The target, a Tat (twin-arginine translocation) pathway signal sequence protein: MMPKFLTAMAVATVTTLGSSAAFAQDGGFGLELNNAREAENGCRMTYVARNGTGTDLSAISFEVAVFDAEDIVSRLLILEFGALTNGRTKVVQFDLADQPCEGISRLLVNSVSECSAAEGEAPDCMAVLNASSRTDIGFGL

The starting binder, a nanobody: QLQLVESGGGLVQAGGSMRLSCAASRNVFFFVVGWHRQAPGKQRELVAKIYLDKTDYADSVKGRFTISRDNTKNTVYLQMNSLKVEDTAVYYCAASREGYTREYWGQGTQVTVSS

Predicted complex (target, then binder):
């Protein structure tokens, strides 16, 4: 019998499976403020959303608070992404009318407006949300 | 859920005035709130809207109608002055969140302007 043969292989392969399982549990929902650009009548914002939750979503939307330069909440908008299959990325562009970008200090995800699964039970989308920004405007929870 | 209830409609003589009220079931400060109307045989049209502290009006009512909001009463008003027979319509209150595709509508109130 060759018992030494199995012990040498088992150590190297286990780490690969752990990474996949960790992503499914830790991946969550990524929401990035990718760009903020002055437009004709306000601030044009580009959001990039990635569904890493492990669940196909039939609807996902967030209530987002906009803070002005005085750190006062000036708007409370709904950011809709619609359906978003697990592992997919979607880009949404939203213009804030009558609001220059330089007058915005930060954005806050105030709540999940909708989080529905295509099948079965939806995840706790707020609990798995990771908000970030590639711009000078902060975007968090 | 947001519920909207219109009131204040009725019969009024041409040249008269009338004030419509739209009572909301909760605070609507961050909602776009508008008055629409539909005359017999015509399509529904936006009359006035208010969002935050900015207002906008249809050309046919500018200078005669004023939209306003009382946040302490969750109520949006439409003051209608110098009324014309052409203003006869069912008036509807509608509201939506900025960026949201769903709209909330009241059941409407009839305004009839007689000559």
């Amino acid at each position: 019998m060759m018992p030494k043969f199995l012990t040498a292989m088992a150590v190297a392969t286990v780490t690969t499976l752990g990474s996949s399982a960790a992503f499914a549990q830790d991946g969550g929902f990524g929401l990035e403020l990718n760009n903020a650009r002055e437009a004709e009548n306000g601030c044009r914002m580009t959001y990039v959303a990635r569904n890493g939750t492990g669940t196909d979503l039939s609807a996902i939307s967030f209530e987002v608070a906009v803070f002005d330069a005085e750190d006062i909440v000036s708007r409370l908008l709904i950011l809709e992404f619609g359906a978003l299959t697990n592992g997919r990325t979607k880009v949404v562009q939203f213009d804030l009318a009558d609001q220059p970008c330089e007058g915005i200090s930060r954005l806050l995800v105030n709540s999940v407006s909708e989080c529905s699964a295509a099948e079965g039970e939806a995840p706790d989308c707020m609990a798995v949300l990771n908000a970030s920004s590639r711009t000078d405007i902060g975007f968090g929870l | 859920q947001l519920q909207l209830v219109e009131s204040g409609g009725g019969l009024v003589q041409a040249g008269g005035s009338m004030r419509l009220s739209c009572a909301a079931s909760r605070n609507v400060f961050f909602f776009v709130v508008g008055w629409h109307r539909q005359a017999p045989g015509k399509q529904r049209e936006l009359v006035a809207k208010i969002y935050l502290d900015k207002t906008d009006y249809a050309d046919s009512v500018k200078g005669r109608f004023t939209i306003s909001r009382d946040n302490t009463k969750n109520t949006v008003y439409l003051q209608m002055n110098s009324l014309k027979v052409e203003d006869t319509a069912v008036y509807y209150c509608a509201a939506s969140r900025e960026g949201y595709t769903r709209e909330y509508w009241g059941q409407g109130t009839q305004v009839t302007v007689s000559s």

The site lies mostly on target strands, where hydrophobic Leu76, Leu77, Ile78 and Phe94 mix with charged Glu63, Arg75 and Glu80. Numbering runs sequentially along each chain, without an antibody scheme. All structures and binding effects here are inferred by computation, not observed in experiments.

Problem: The binder's Gly99, in CDR3, grazes target Ile78, Glu80 and Phe94. What does Gly99Lys do?

Solution: The predicted effect is strongly negative, and Gly99 stays. No reliable pose emerges, perhaps because a long side chain cannot fit here.

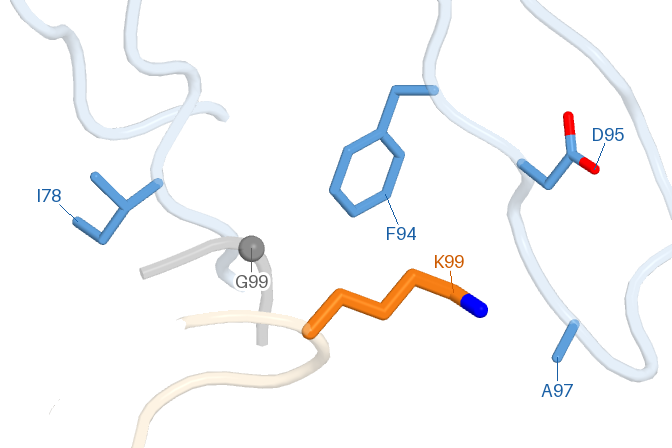
Gly99Lys near target Ile78 and Phe94, with the old residue gray, the new orange and the target's residues blue. In every panel, a dashed line is a polar contact in that particular model; only those that persist from model to model count as bonds in the text.

Problem: In CDR3, Glu98 forms a salt bridge with target Arg75, rests against Arg75, Leu77 and Phe94, and shares a backbone hydrogen bond with Ile78. How does Glu98Asp fare?

Solution: The variant is less likely to bind, by the model, and is dropped. Aspartate keeps the bridge, backbone bond and Leu77 contact, but loses Phe94 as the pose shifts. It seems too short.

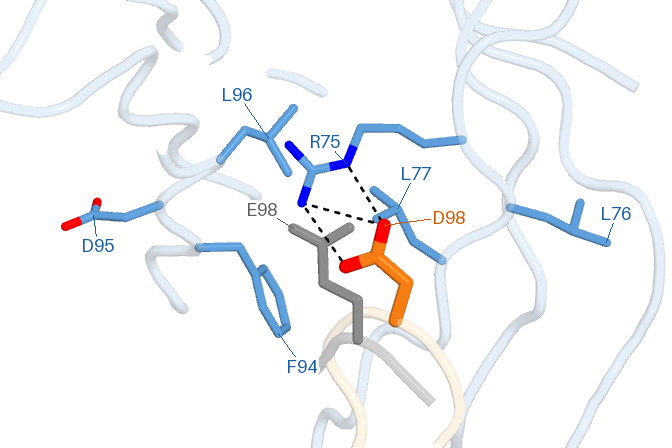
Glu98Asp beside target Arg75, Leu77 and Phe94.

Problem: Tyr100 of CDR3 lies against target Ile78 and Glu80. What follows from Tyr100Ser?

Solution: The predicted effect is positive, making this the best design so far. Serine still touches Ile78 and now hydrogen-bonds to Glu80, suggesting that its hydroxyl is better placed for that carboxylate.

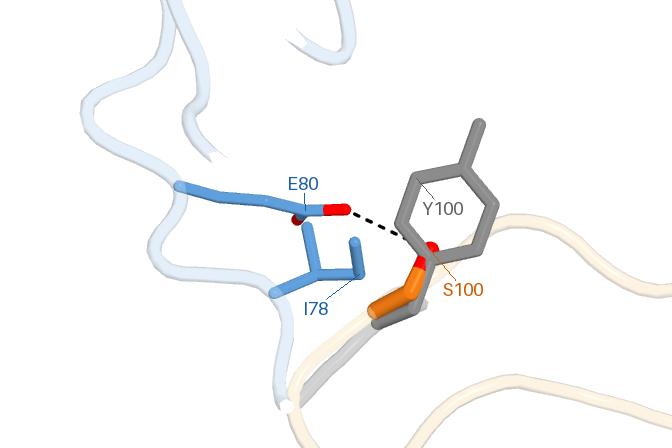
Tyr100Ser with target Ile78 and Glu80.

Problem: Arg97 in CDR3 pairs with the charge of target Glu63, hydrogen-bonds to the Leu76 backbone and leans on Ile78. What about Arg97Phe?

Solution: By the model, binding becomes much less likely, so Arg97 remains. The ring contacts Leu76 and Ile78, and binder Phe30 picks up target Val73, but this apparently cannot repay the lost polar bonds.

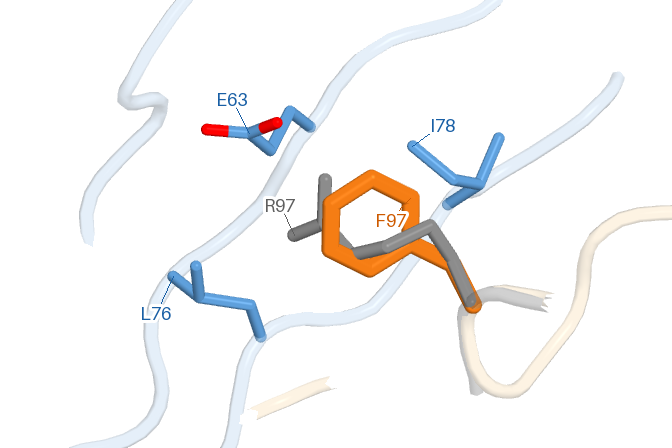
Arg97Phe among target Glu63, Leu76 and Ile78.

Problem: Lys54, in CDR2, makes a salt bridge with the target's Asp98. Does Lys54Arg matter?

Solution: The predicted effect is about neutral, and lysine is retained. Arginine preserves the bridge and adds packing against Asp98, so either positive side chain seems to serve.

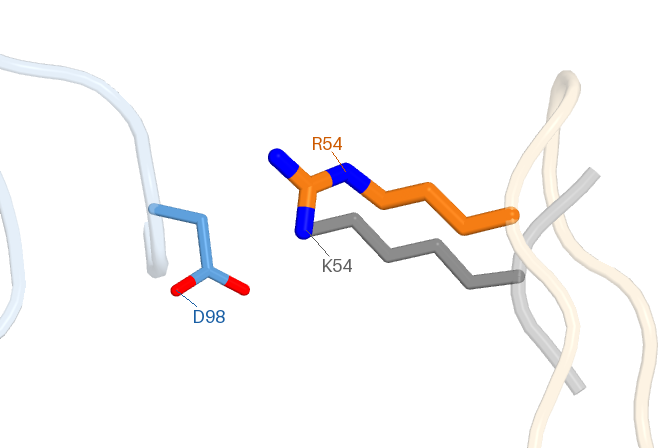
Lys54Arg next to target Asp98.

Problem: Tyr51 of CDR2 just brushes target Arg75. Where does Tyr51Asp lead?

Solution: This swap has a large negative predicted effect and is discarded. The model finds no convincing pose. Opposite charges might have attracted, but losing the ring may matter more.

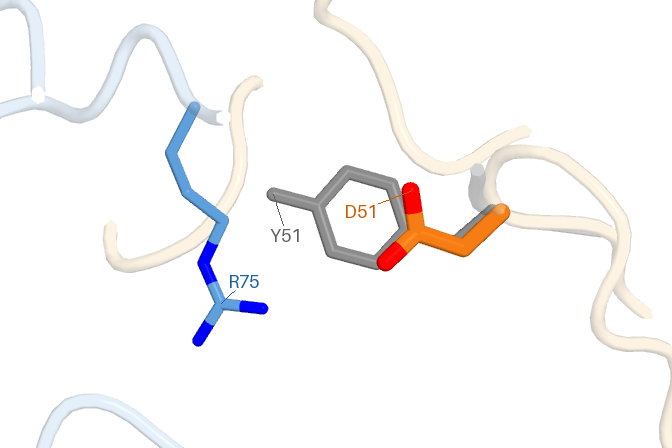
Tyr51Asp near target Arg75.

Problem: Binder Glu98 bridges to target Arg75, touches Leu77 and Phe94, and bonds to the Ile78 backbone. What happens with Glu98Trp?

Solution: The model makes it far less likely to bind, and Glu98 stays. Its placement is uncertain, plausibly because tryptophan adds bulk while removing the charge that pairs with Arg75.

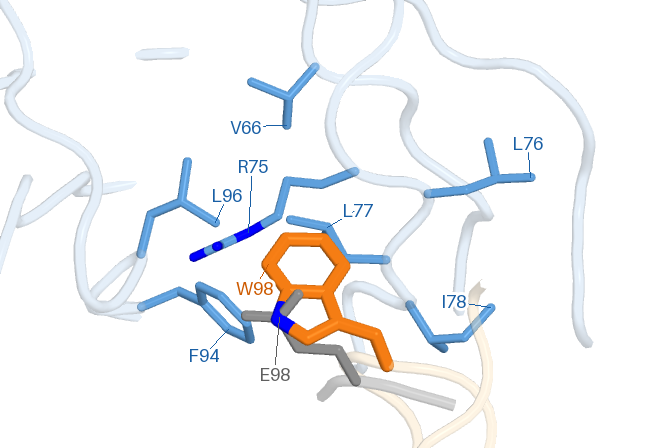
Glu98Trp amid target Arg75, Leu77, Ile78 and Phe94.

Problem: This step returns to binder Tyr51 and its faint contact with target Arg75. How does Tyr51Phe compare?

Solution: Binding is more likely, by the model, and Phe51 joins Ser100 in the best design so far. The ring now settles against Arg75, and binder Glu98 regains packing there too. Shedding the hydroxyl probably lets the ring sit closer.

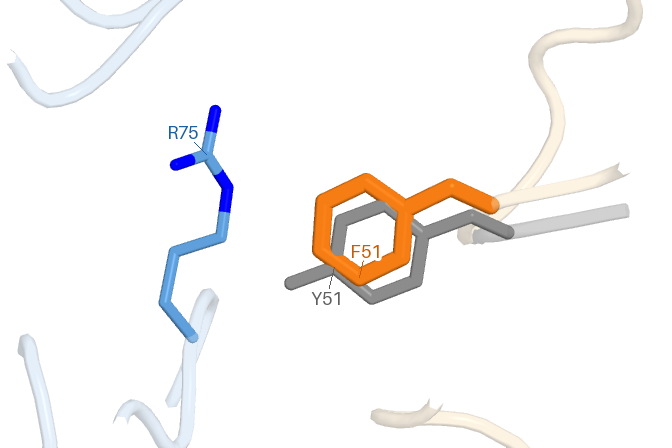
Tyr51Phe beside target Arg75.

Problem: Binder Arg97 still engages target Glu63, the Leu76 backbone and Ile78. What does Arg97Leu bring?

Solution: The predicted effect is negative, so the swap is left behind. Leucine touches Leu76 and Ile78. Binder Phe30 gains target Val73 and Ser74, while binder Glu98 loses its packing on Arg75. As with phenylalanine, the missing polar bonds are the likely cost.

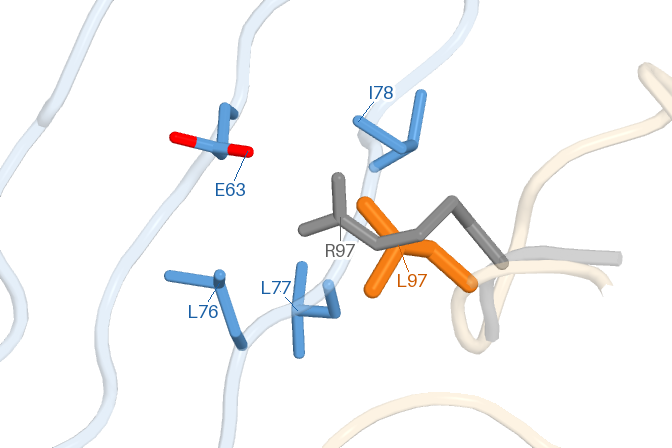
Arg97Leu with target Glu63, Leu76 and Ile78.

Problem: Besides its salt bridge to target Arg75, binder Glu98 contacts hydrophobic Leu77 and Phe94. How does Glu98Val do?

Solution: It is much less likely to bind, by the model, and is set aside. No pose is trustworthy. Short, branched valine presumably lacks both the reach and the charge.

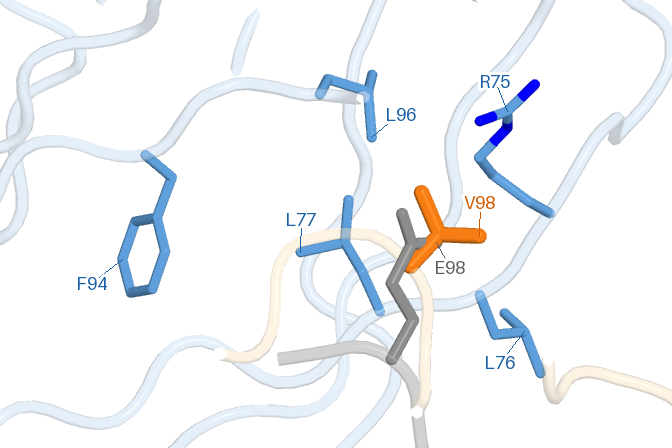
Glu98Val near target Arg75, Leu77 and Phe94.

Problem: Phe30, in CDR1, sits against target Arg75 and Leu76. What is the effect of Phe30Met?

Solution: The prediction is negative, and Phe30 is kept. The pose moves, and methionine holds only Leu76. A flexible chain may cover Arg75 less well than a flat ring.

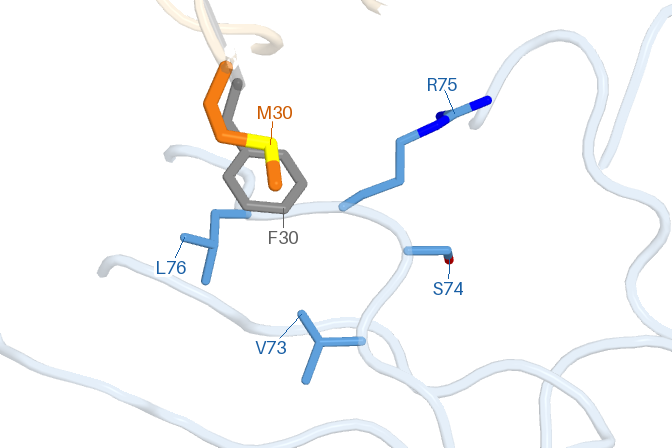
Phe30Met alongside target Val73, Ser74, Arg75 and Leu76.

Problem: Binder Glu98 extends an unbranched chain along target Arg75, Leu77 and Phe94. What comes of Glu98Met?

Solution: A strongly negative predicted effect leaves glutamate in place. The model cannot settle on a pose. Methionine has similar length, which suggests that reach without charge is insufficient.

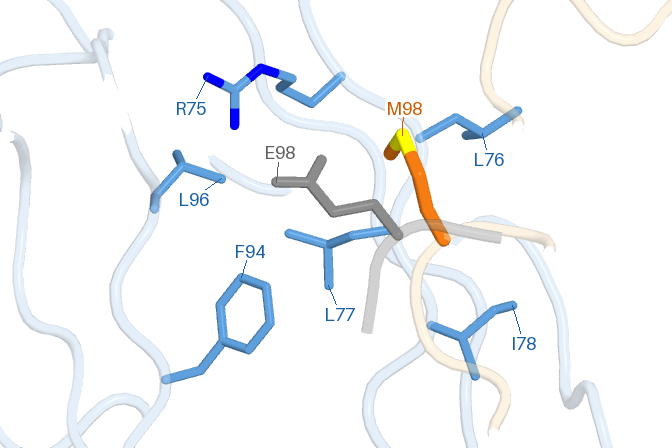
Glu98Met among target Arg75, Leu77 and Phe94.

Problem: Thr101 in CDR3 presses against target Glu80 and hydrogen-bonds to it through both backbone and side chain. How does Thr101Tyr turn out?

Solution: The model rates binding less likely, so Thr101 remains. Tyrosine only skims Glu80, and the hydrogen bonds disappear, probably because the large ring cannot reproduce threonine's close fit.

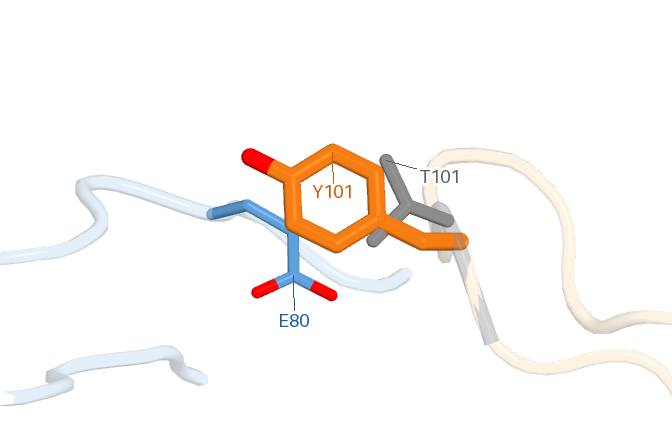
Thr101Tyr next to target Glu80.

Problem: Binder Phe30 covers target Arg75 and Leu76. What if the swap is Phe30Glu?

Solution: The predicted effect is sharply negative, and the variant is dropped. No dependable pose results. A charge that could attract Arg75 appears a poor substitute for aromatic packing.

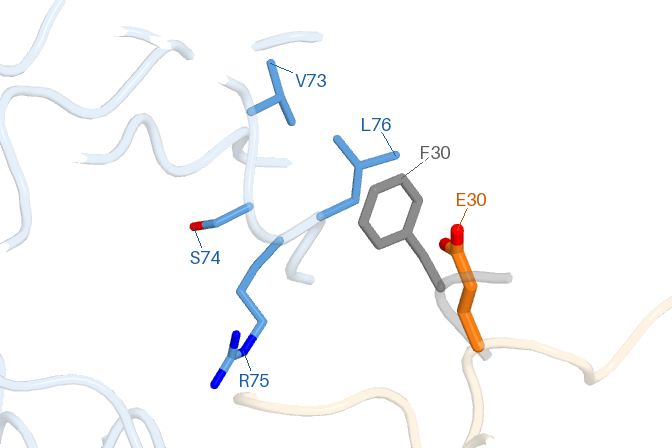
Phe30Glu near target Val73, Ser74, Arg75 and Leu76.

Problem: With binder Phe30 still on target Arg75 and Leu76, what does Phe30Trp do?

Solution: This variant is more likely to bind, by the model, and becomes the best design so far. Tryptophan keeps both contacts and adds Val73 and Ser74. Its broader ring system seems to span the patch more fully.

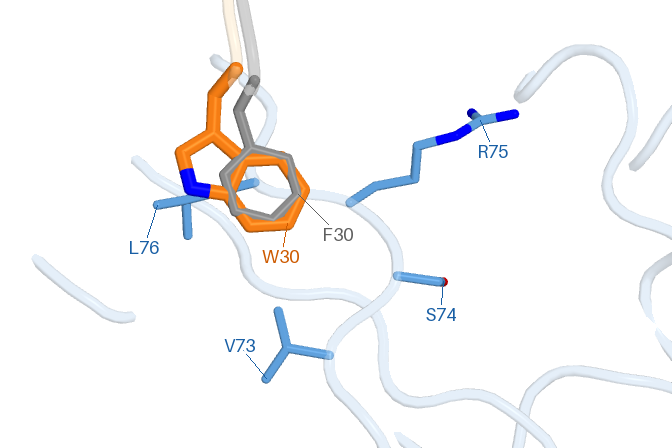
Phe30Trp with target Val73, Ser74, Arg75 and Leu76.

Problem: Binder Glu98 retains its bridge to target Arg75 and its contacts with Leu77, Ile78 and Phe94. How does Glu98Ile fare?

Solution: Its predicted effect is strongly negative, and it is not adopted. The binder has no reliable placement. Like valine, isoleucine is branched and uncharged, and probably leaves Arg75 without a partner.

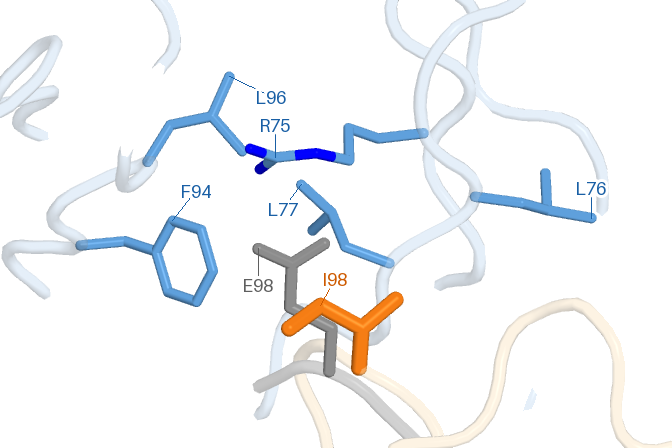
Glu98Ile beside target Arg75, Leu77 and Phe94.

The best design overall carries Phe30Trp, Tyr51Phe and Tyr100Ser. By the model it is far more likely to bind than the start, and its interface is predicted with confidence.

Its sequence: QLQLVESGGGLVQAGGSMRLSCAASRNVFWFVVGWHRQAPGKQRELVAKIFLDKTDYADSVKGRFTISRDNTKNTVYLQMNSLKVEDTAVYYCAASREGSTREYWGQGTQVTVSS

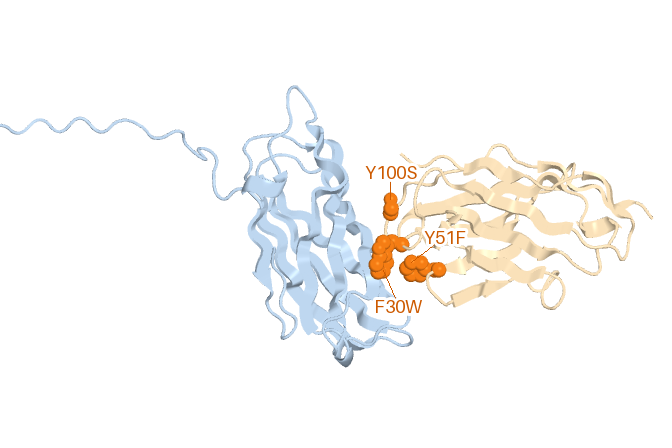
The whole final complex, target pale blue and binder pale orange, with side chains that differ from the start as orange spheres.

Against this target, the predictions favor a CDR3 that matches the charges along the strands. Binder Glu98 appears to need both length and negative charge, pairing with target Arg75 while lying on Leu77 and Phe94. Binder Arg97 is favored for its bonds to target Glu63 and the Leu76 backbone. Small hydroxyl side chains at binder positions 100 and 101 suit target Glu80. Binder Arg102 also bridges to target Glu114, though no step tests it.

Outside CDR3, the predictions favor aromatic rings against target Arg75: broad tryptophan at binder position 30 and phenylalanine at 51. Lysine and arginine do about equally well at 54. The model argues against trading the charges at binder positions 97 and 98 for hydrophobic side chains, replacing the rings at 30 and 51 with acids, and putting lysine at 99 or tyrosine at 101.